# A nanobody against a bacterial putative C-factor

The target is a putative C-factor from bacteria: MQSLEEENVFTQFLINALGPLKIVKAFLPSLNTNAKLVFLTSKMGSVGDNNSGAYYGYRASKAALNAIAVSLARDLSPKGISVGIFHPGMVATQMTGGQGIPTIESARGLIERIESLNLNNSGKFFHQNGEELPW

The starting nanobody, numbered sequentially along its chain, is: QVQLQESGGGLVQAGGSLRLSCAASGSISRFFLMDWDRQAPGKQRELVATIVKRGLPIYADSVKGRFTISRDNAKNTVYLQMNSLKPEDTAVYYCNAASFSKSGRRTDYWGQGTQVTVSS

A model of the two together, with the target as the first chain:
């Protein structure tokens, strides 16, 4: 096990899972019919894709976000609200040392996923590039 | 079937401006996305700018603040206004349009490209 700080794990759950749920709770009364809810999650939250281990807090918090988003997809479908659960790809930033895809490419892919989002594909786990990801 | 034709490329001095046009043979109002990409010799094609049907434009960091993408649905044309050009902007510029089926399947249409050369 890498260095594990339980406080950091708890914080990741607060930010990555509970935070988005609190935002939805706050805005839900204001959502129109046919609204689209989109959650930025991570391939690292896929249990089925986890071959490398580590990152306990981050992986767990994104898996929790995925579960929350799927429940919302089921509960909000009768109101005509679609739920997107999207991995933005590994985005090239200063923090990644420039490794990954350009930010414009991730943004464009996410916009494509949002355009394609409807009640028939609500609650599915997609990469920004259109690939369906394992849970 | 929609065909795309780029024009407006050419040779320009650094600091200069060019306006690229992408004319479509049919209505562009049905396309969700229209892009400008570029490819310099020996390099991979890169996405430069995207305009969505109802959204704000998105730009690559290398051109942000200098390039502006716009669309004119009445003329079935997408534009790329390129200001403050640098030698690094030298490339073949390609126009792309994307449509999406109800199931989310993407169909792409590409132009043939137009050369932009920026001299120092």
């Amino acid at each position: 096990m890498q260095s594990l700080e339980e406080e950091n794990v708890f914080t990741q759950f607060l930010i990555n899972a509970l935070g988005p749920l609190k935002i939805v709770k706050a805005f839900l009364p204001s959502l129109n019919t046919n609204a689209k809810l989109v959650f930025l999650t991570s391939k690292m939250g896929s249990v089925g894709d986890n071959n490398s281990g580590a990152y306990y807090g981050y992986r767990a918090s994104k898996a929790a976000l995925n579960a929350i988003a799927v429940s919302l997809a089921r509960d909000l479908s009768p109101k005509g609200i679609s739920v997107g659960i999207f991995h933005p790809g590994m985005v090239a930033t200063q923090m990644t040392g420039g490794q990954g895809i350009p930010t414009i490419e991730s943004a464009r892919g996410l916009i494509e996923r949002i355009e394609s989002l409807n009640l028939n594909n609500s609650g599915k786990f997609f990469h920004q590039n259109g690939e369906e990801l394992p849970w | 079937q929609v065909q795309l034709q780029e024009s407006g490329g050419g040779l320009v001095q650094a600091g200069g401006s060019l306006r690229l046009s992408c004319a479509a043979s049919g209505s562009i109002s049905r396309f969700f996305l229209m892009d400008w990409d570029r490819q310099a010799p020996g390099k991979q094609r890169e996405l430069v700018a995207t305009i969505v049907k109802r959204g704000l434009p998105i730009y690559a960091d290398s051109v942000k603040g200098r390039f502006t993408i716009s669309r004119d649905n009445a003329k079935n044309t997408v534009y790329l206004q390129m200001n403050s050009l640098k030698p690094e902007d030298t490339a073949v510029y390609y126009c792309n349009a994307a449509s999406f089926s109800k199931s989310g399947r993407r169909t792409d249409y590409w132009g043939q490209g137009t050369q932009v050369t920026v001299s120092s």

All structures and outcomes here are computed rather than measured, and real binding may differ.

## CDR1 and CDR3 along the target helix

The first variant, F32Y/L33I, alters neighbouring residues in the binder's CDR1. F32 rests against target I111 and E115, and L33 against target R108 and E112. The pair comes out behind in the prediction, so the starting design remains the baseline, the best design so far on which each variant is built. No reliable binding position emerges. The added hydroxyl or the branch close to the backbone may fit poorly against the target helix.

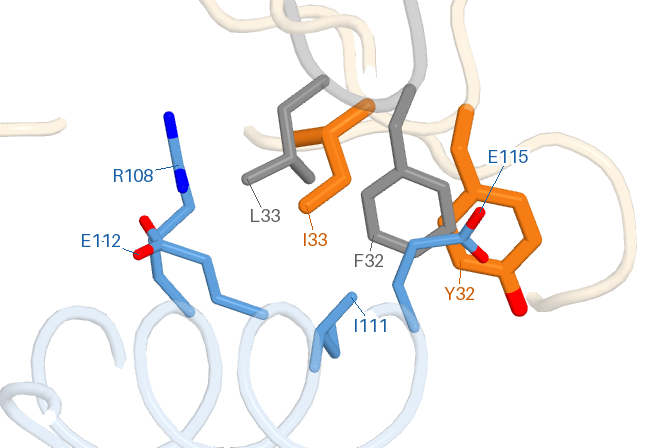
F32Y/L33I near target R108, I111, E112 and E115, with old side chains in gray, new ones in orange and target residues in blue. Only one of the repeated predictions is pictured each time, with dashes for its possible hydrogen bonds; the discussion ignores those that don't recur across predictions.

A98V/S103G changes two CDR3 residues that have no consistent contact with the target. Computed binding goes up, and both swaps enter the baseline. V98 just reaches target R108 and E112, while G103 stays out of steady contact. Valine may fill a little space at the interface, or glycine may let the loop bend more comfortably, but their effects cannot be separated.

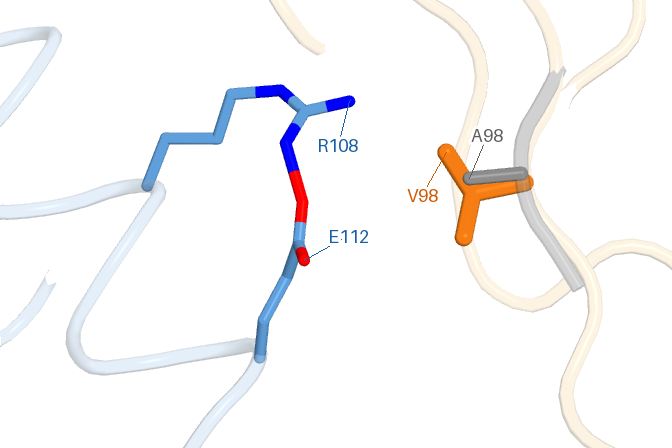
A98V beside target R108 and E112.

## Around target R108 and E112

In D35L/F100T, the binder gives up a CDR1 aspartate that forms a salt bridge with target R108 and a CDR3 ring that lies across target E112, E115 and S116. The combination is predicted to be strongly deleterious and is dropped. The variant cannot be placed with confidence. Leucine cannot pair with arginine's charge, and threonine covers much less surface than phenylalanine, so either loss could be responsible.

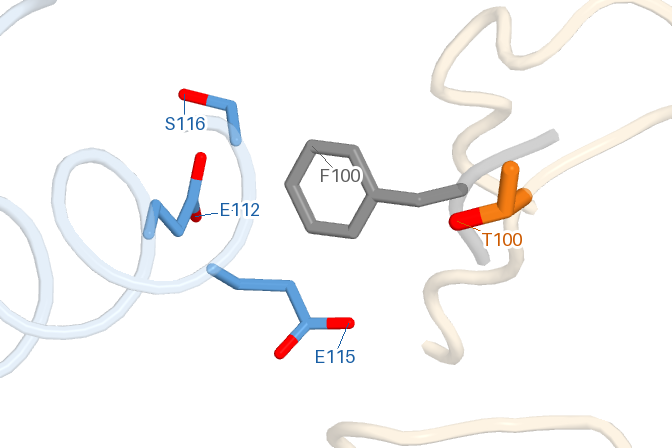
F100T laid onto the baseline pose, with target E112, E115 and S116.

T50Y/R106H pairs a swap in CDR2 with one in CDR3. Binder T50 only grazes target R108. Binder R106 forms a salt bridge with target E112, while also sitting near the positive charge of R108. This variant comes out far behind in the prediction, and its placement is uncertain. Histidine is shorter than arginine and mostly uncharged at neutral pH, so it probably cannot keep the bridge. Tyrosine may also crowd position 50.

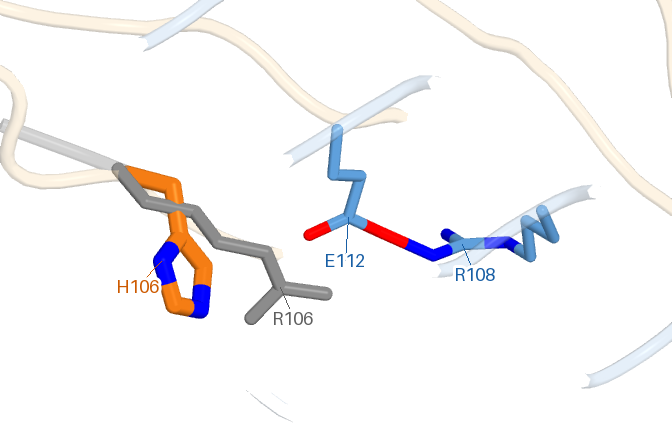
R106H overlaid on the baseline pose, near target R108 and E112.

T50S/R106G puts smaller residues at the same binder positions, trimming the threonine near target R108 and removing the side chain that pairs with target E112. Computed binding goes down sharply, again without a dependable pose. Added bulk cannot explain this result, which makes the missing salt bridge a plausible common cause, although position 50 changes both times.

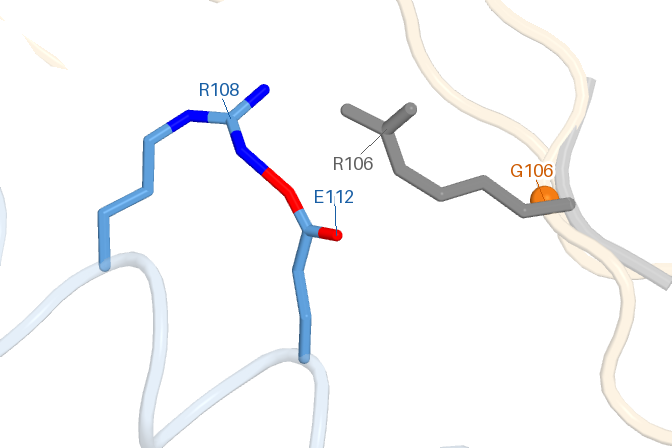
R106G laid onto the baseline pose, with target R108 and E112.

D35M/V52L replaces the binder aspartate paired with target R108 and lengthens a CDR2 valine that touches target I111. The swaps are predicted to be very harmful, and no clear arrangement of the complex emerges. Methionine, like leucine before it, offers the arginine no negative charge. That is the likelier cause, though the larger residue at 52 may contribute.

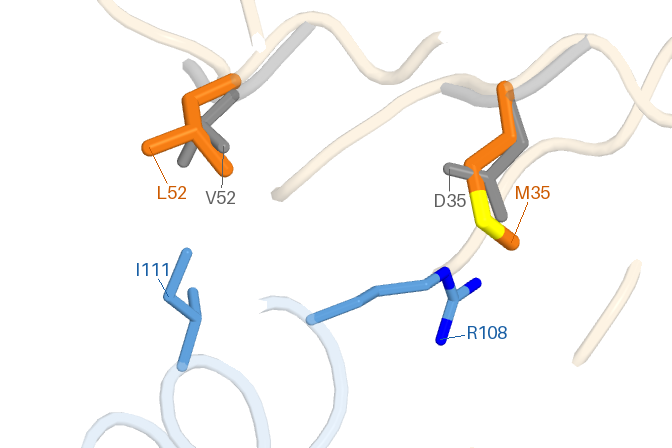
D35M/V52L superimposed on the baseline pose, beside target R108 and I111.

L33M/R106F exchanges the binder leucine lying against target R108 for a more flexible chain, and the arginine bridging to target E112 for an aromatic ring. The prediction puts this variant far behind the baseline and leaves its contacts unresolved. Phenylalanine keeps bulk at 106 without the charge, which suggests that size alone is insufficient there. Methionine's share of the loss is unknown.

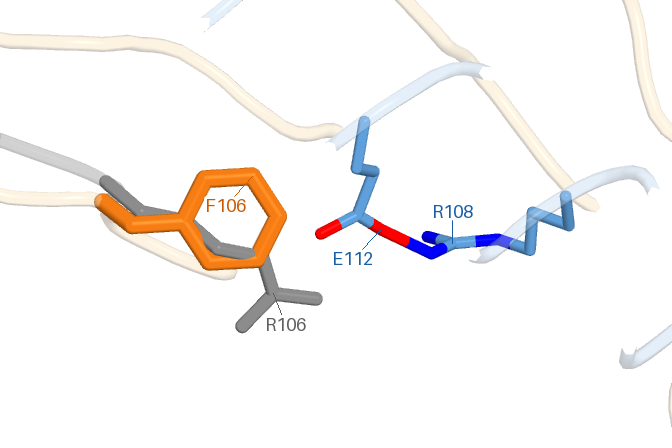
R106F laid onto the baseline pose, near target R108 and E112.

Both swaps in L33W/N96D concern target R108, which binder L33 leans against and binder N96, in CDR3, holds by a hydrogen bond. Together they are predicted to be strongly deleterious, with no trustworthy pose. An aspartate might be expected to suit an arginine, but it could also place excess negative charge near binder D35. Alternatively, tryptophan may be too large for position 33 and mask any benefit.

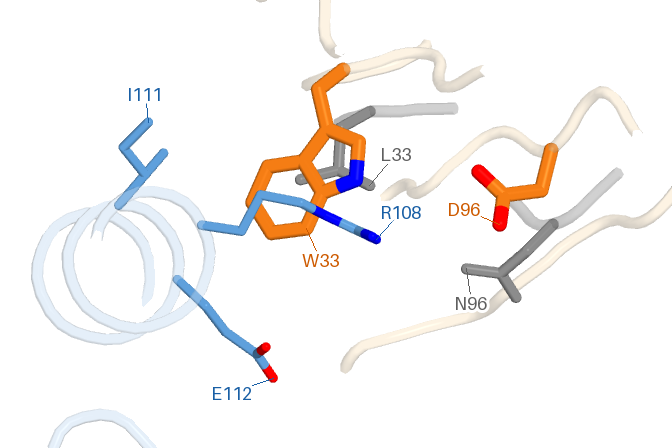
L33W/N96D with target R108, I111 and E112.

Y59F/R106V removes the hydroxyl from a CDR2 tyrosine that brushes target I104, and puts a short hydrocarbon in place of the arginine paired with target E112. Computed binding goes down a long way, and the baseline stands. The new contacts cannot be read reliably. However, histidine, glycine, phenylalanine and valine at 106 have all accompanied large losses, each with a different partner swap, which points to a need for the positive charge.

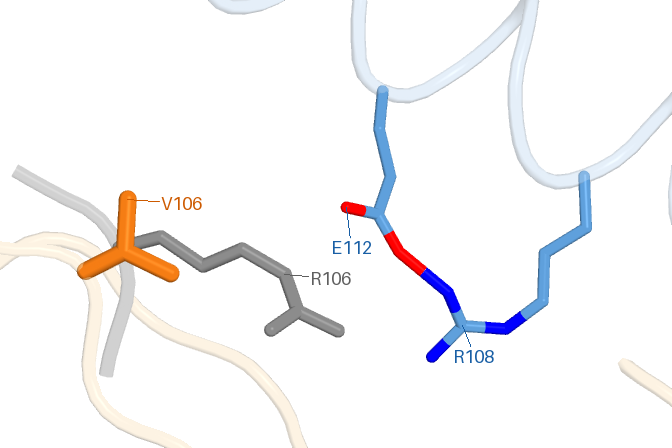
R106V overlaid on the baseline pose, with target R108 and E112.

## The helix face from target I104 to E115

F32L/I58K alters two hydrophobic binder residues. In the baseline, F32 meets target I111, E112 and E115, while I58 in CDR2 sits against target I104. The variant is predicted to be very harmful and is set aside. Its position on the target is unclear, but a charged lysine is probably a poor partner for the nonpolar side chain of I104.

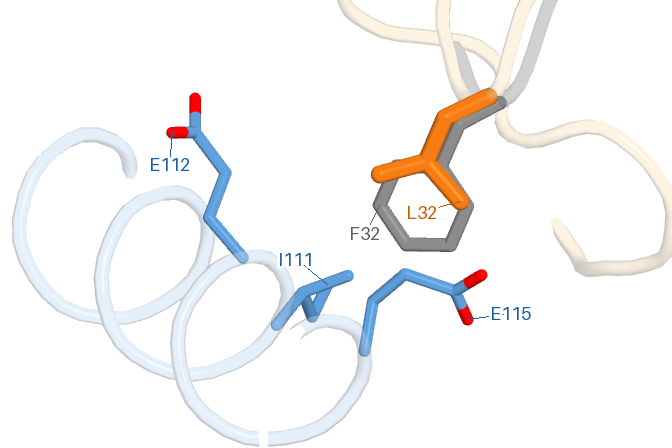
F32L laid onto the baseline pose, beside target I111, E112 and E115.

F32L/R54N makes the same replacement of the ring facing target I111, E112 and E115, this time alongside a swap of a CDR2 arginine with no steady target contact. This variant comes out ahead in the prediction and becomes the baseline. L32 keeps the ring's partners, and binder L33 now also reaches target E112. N54 makes no lasting contact. Leucine therefore appears adequate at 32, which implicates I58K in the previous loss. The gain might reflect a better seating of CDR1 or the removal of a positive charge.

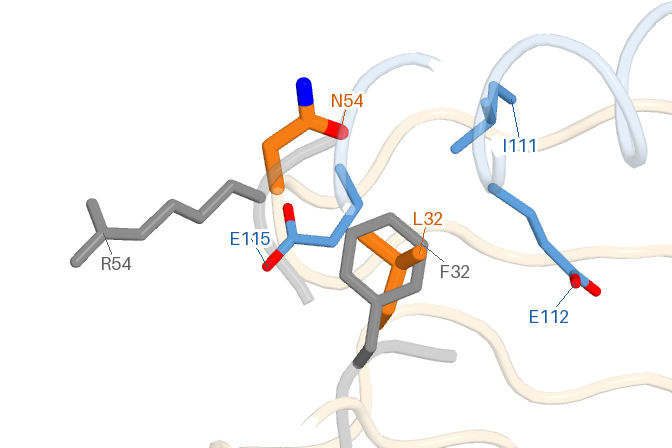
F32L/R54N with target I111, E112 and E115.

I58L/R106K keeps the chemical class of two binder residues, the hydrophobe against target I104 and the cation paired with target E112. The pair is predicted to be beneficial, and both swaps are carried forward. L58 still touches I104, and K106 retains the salt bridge while remaining close to target R108. These unchanged contacts do not explain the gain, but they support the inference that position 106 needs a positive charge more than it needs arginine itself.

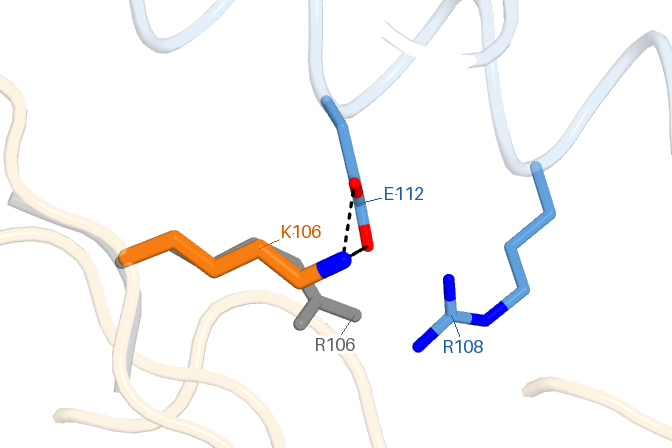
R106K beside target R108 and E112.

## Binder position 33, between target R108 and E112

L33E/Y59F introduces an acid where binder L33 now nestles among target R108, I111 and E112, and removes the hydroxyl from binder Y59, at the fringe of target I104. Computed binding goes down. E33 still lies against R108 and E112, but brings its negative charge close to that of E112, and the hydrogen bond from binder N96 to R108 disappears. F59 keeps its light contact. Binder L32 gains contact with E112 and binder K53 forms a salt bridge with target E115, yet these gains apparently do not offset the repulsion and the lost bond.

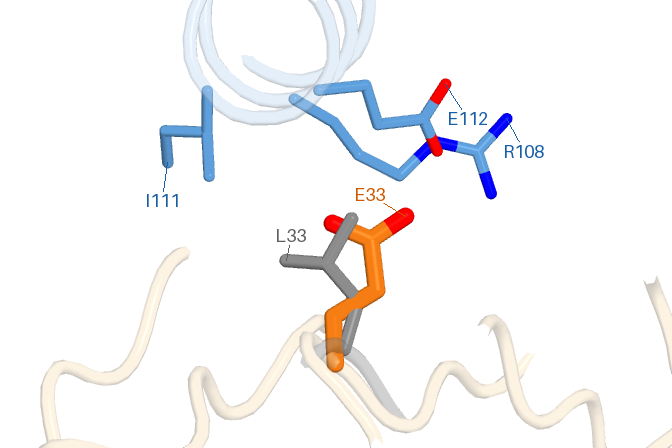
L33E among target R108, I111 and E112.

L33R/V52P places the opposite charge among the same target residues, and substitutes proline for a binder valine that now only skims target I111. The variant comes out far behind in the prediction, with no credible placement. Arginine at 33 could be repelled by target R108, since a site flanked by both charges presents a conflict for either sign. Proline may also distort the CDR2 backbone.

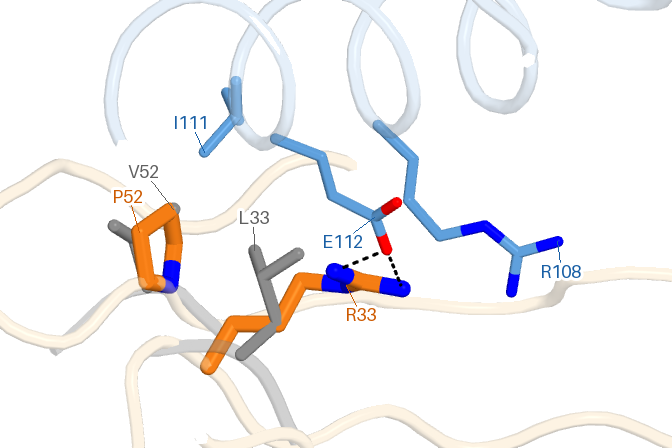
L33R/V52P with target R108, I111 and E112.

L33S/V98I shrinks the binder leucine touching target R108, I111 and E112, and enlarges the CDR3 valine that lightly meets R108 and E112. The swaps are predicted to be deleterious and are not kept. S33 hydrogen bonds to R108 and I98 presses against it, but position 33 no longer covers I111 or E112. Binder N96 also loses its hydrogen bond to R108, and binder D35 its close packing there. The new contacts seem to displace a more favorable arrangement around the arginine.

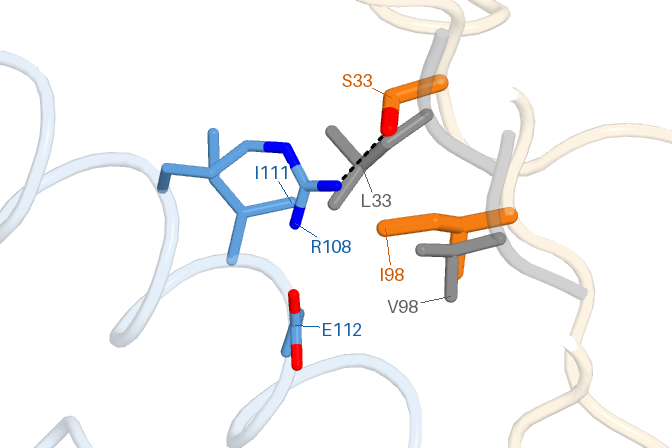
L33S/V98I near target R108, I111 and E112.

## CDR2 and the rim of the interface

N54R/D108S restores the original arginine in CDR2 and replaces the binder's own D108, in CDR3. Neither outgoing residue touches the target consistently. The change is predicted to be harmful, so the baseline is retained. The new residues make no steady contacts either, leaving the result without a direct structural explanation. Both swaps make the binder more positive, so longer-range electrostatics may matter, as might loop shape.

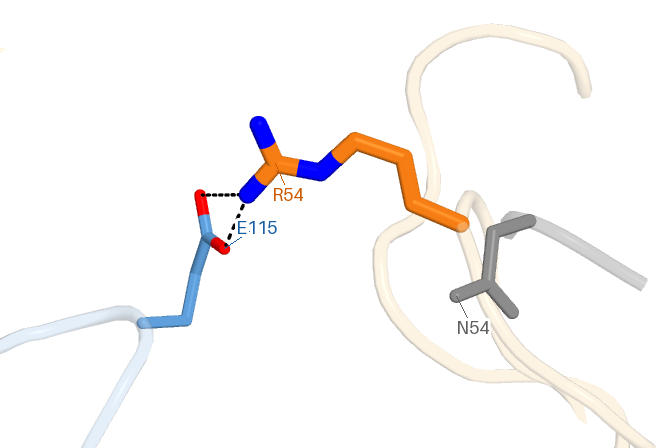
N54R shown with target E115.

V52Q/L58Y enlarges two CDR2 residues, the valine at the edge of target I111 and the leucine resting on target I104. Computed binding goes down steeply, and the variant is discarded. Yet Q52 sits more closely against I111, Y58 spreads over target I104, A107 and I111, and binder T50 gains contact with I104. The broader contact does not explain the loss. Possibly glutamine's polar amide is costly against a hydrophobic surface, or the tyrosine strains the fit.

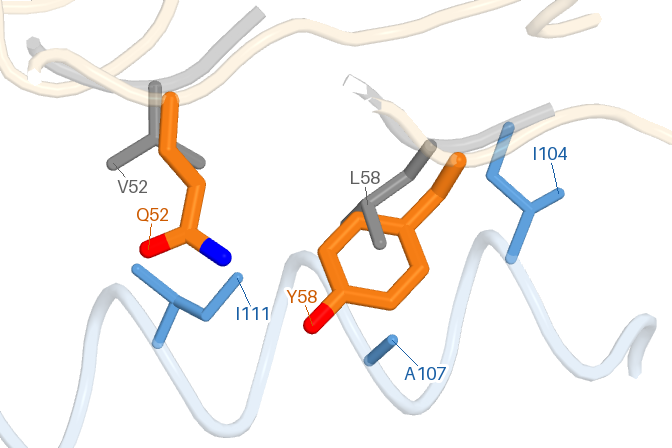
V52Q/L58Y beside target I104, A107 and I111.

## The interface as a whole

The best design carries F32L/R54N/I58L/A98V/S103G/R106K. It comes out far ahead of the starting nanobody in the prediction, and its interface is modelled with moderate confidence.

Its sequence is: QVQLQESGGGLVQAGGSLRLSCAASGSISRFLLMDWDRQAPGKQRELVATIVKNGLPLYADSVKGRFTISRDNAKNTVYLQMNSLKPEDTAVYYCNAVSFSKGGRKTDYWGQGTQVTVSS

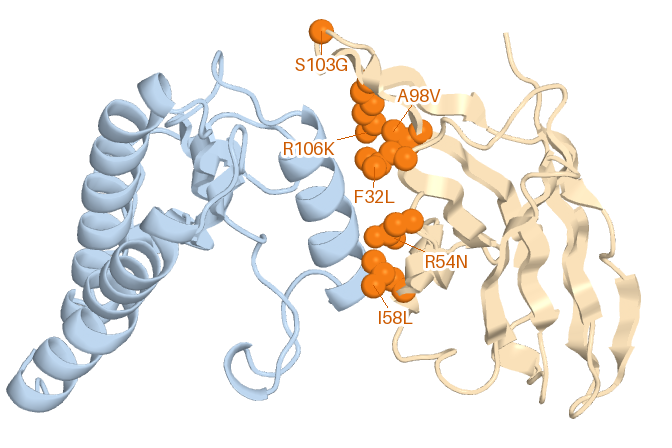
The final complex, with the target in pale blue, the binder in pale orange and the side chains that differ from the start as orange spheres.

The predictions favor a binder that matches both the charged and the hydrophobic side chains on the target's helical face from I104 to S116. Target R108 is met by an acid at binder 35 and a hydrogen bond from binder N96, with L33 and framework L47 lying against it. Target E112 calls for a long, positively charged side chain at binder 106, where lysine and arginine both make the salt bridge.

Around these polar pairs, medium-sized hydrophobic residues are favored. Binder L47 and L58 cover target I104, L32 meets target I111 and E115, and L33 fits among target R108, I111 and E112. The larger ring of binder F100 spans target E112, E115 and S116. Binder N54, V98 and G103 accompany predicted gains despite making little or no contact.

Because the swaps come in pairs, preferences at single positions remain inferences. With that limit, the predictions argue against removing the charge at binder 35 or 106, shrinking F100, or putting a charged or bulky residue at 58. They also favor leaving L33, T50 and V52 alone, since every variant that replaces one of them falls behind. Added contact is not expected to help if it disturbs the arrangement around target R108 or sets polar groups against the target's isoleucines.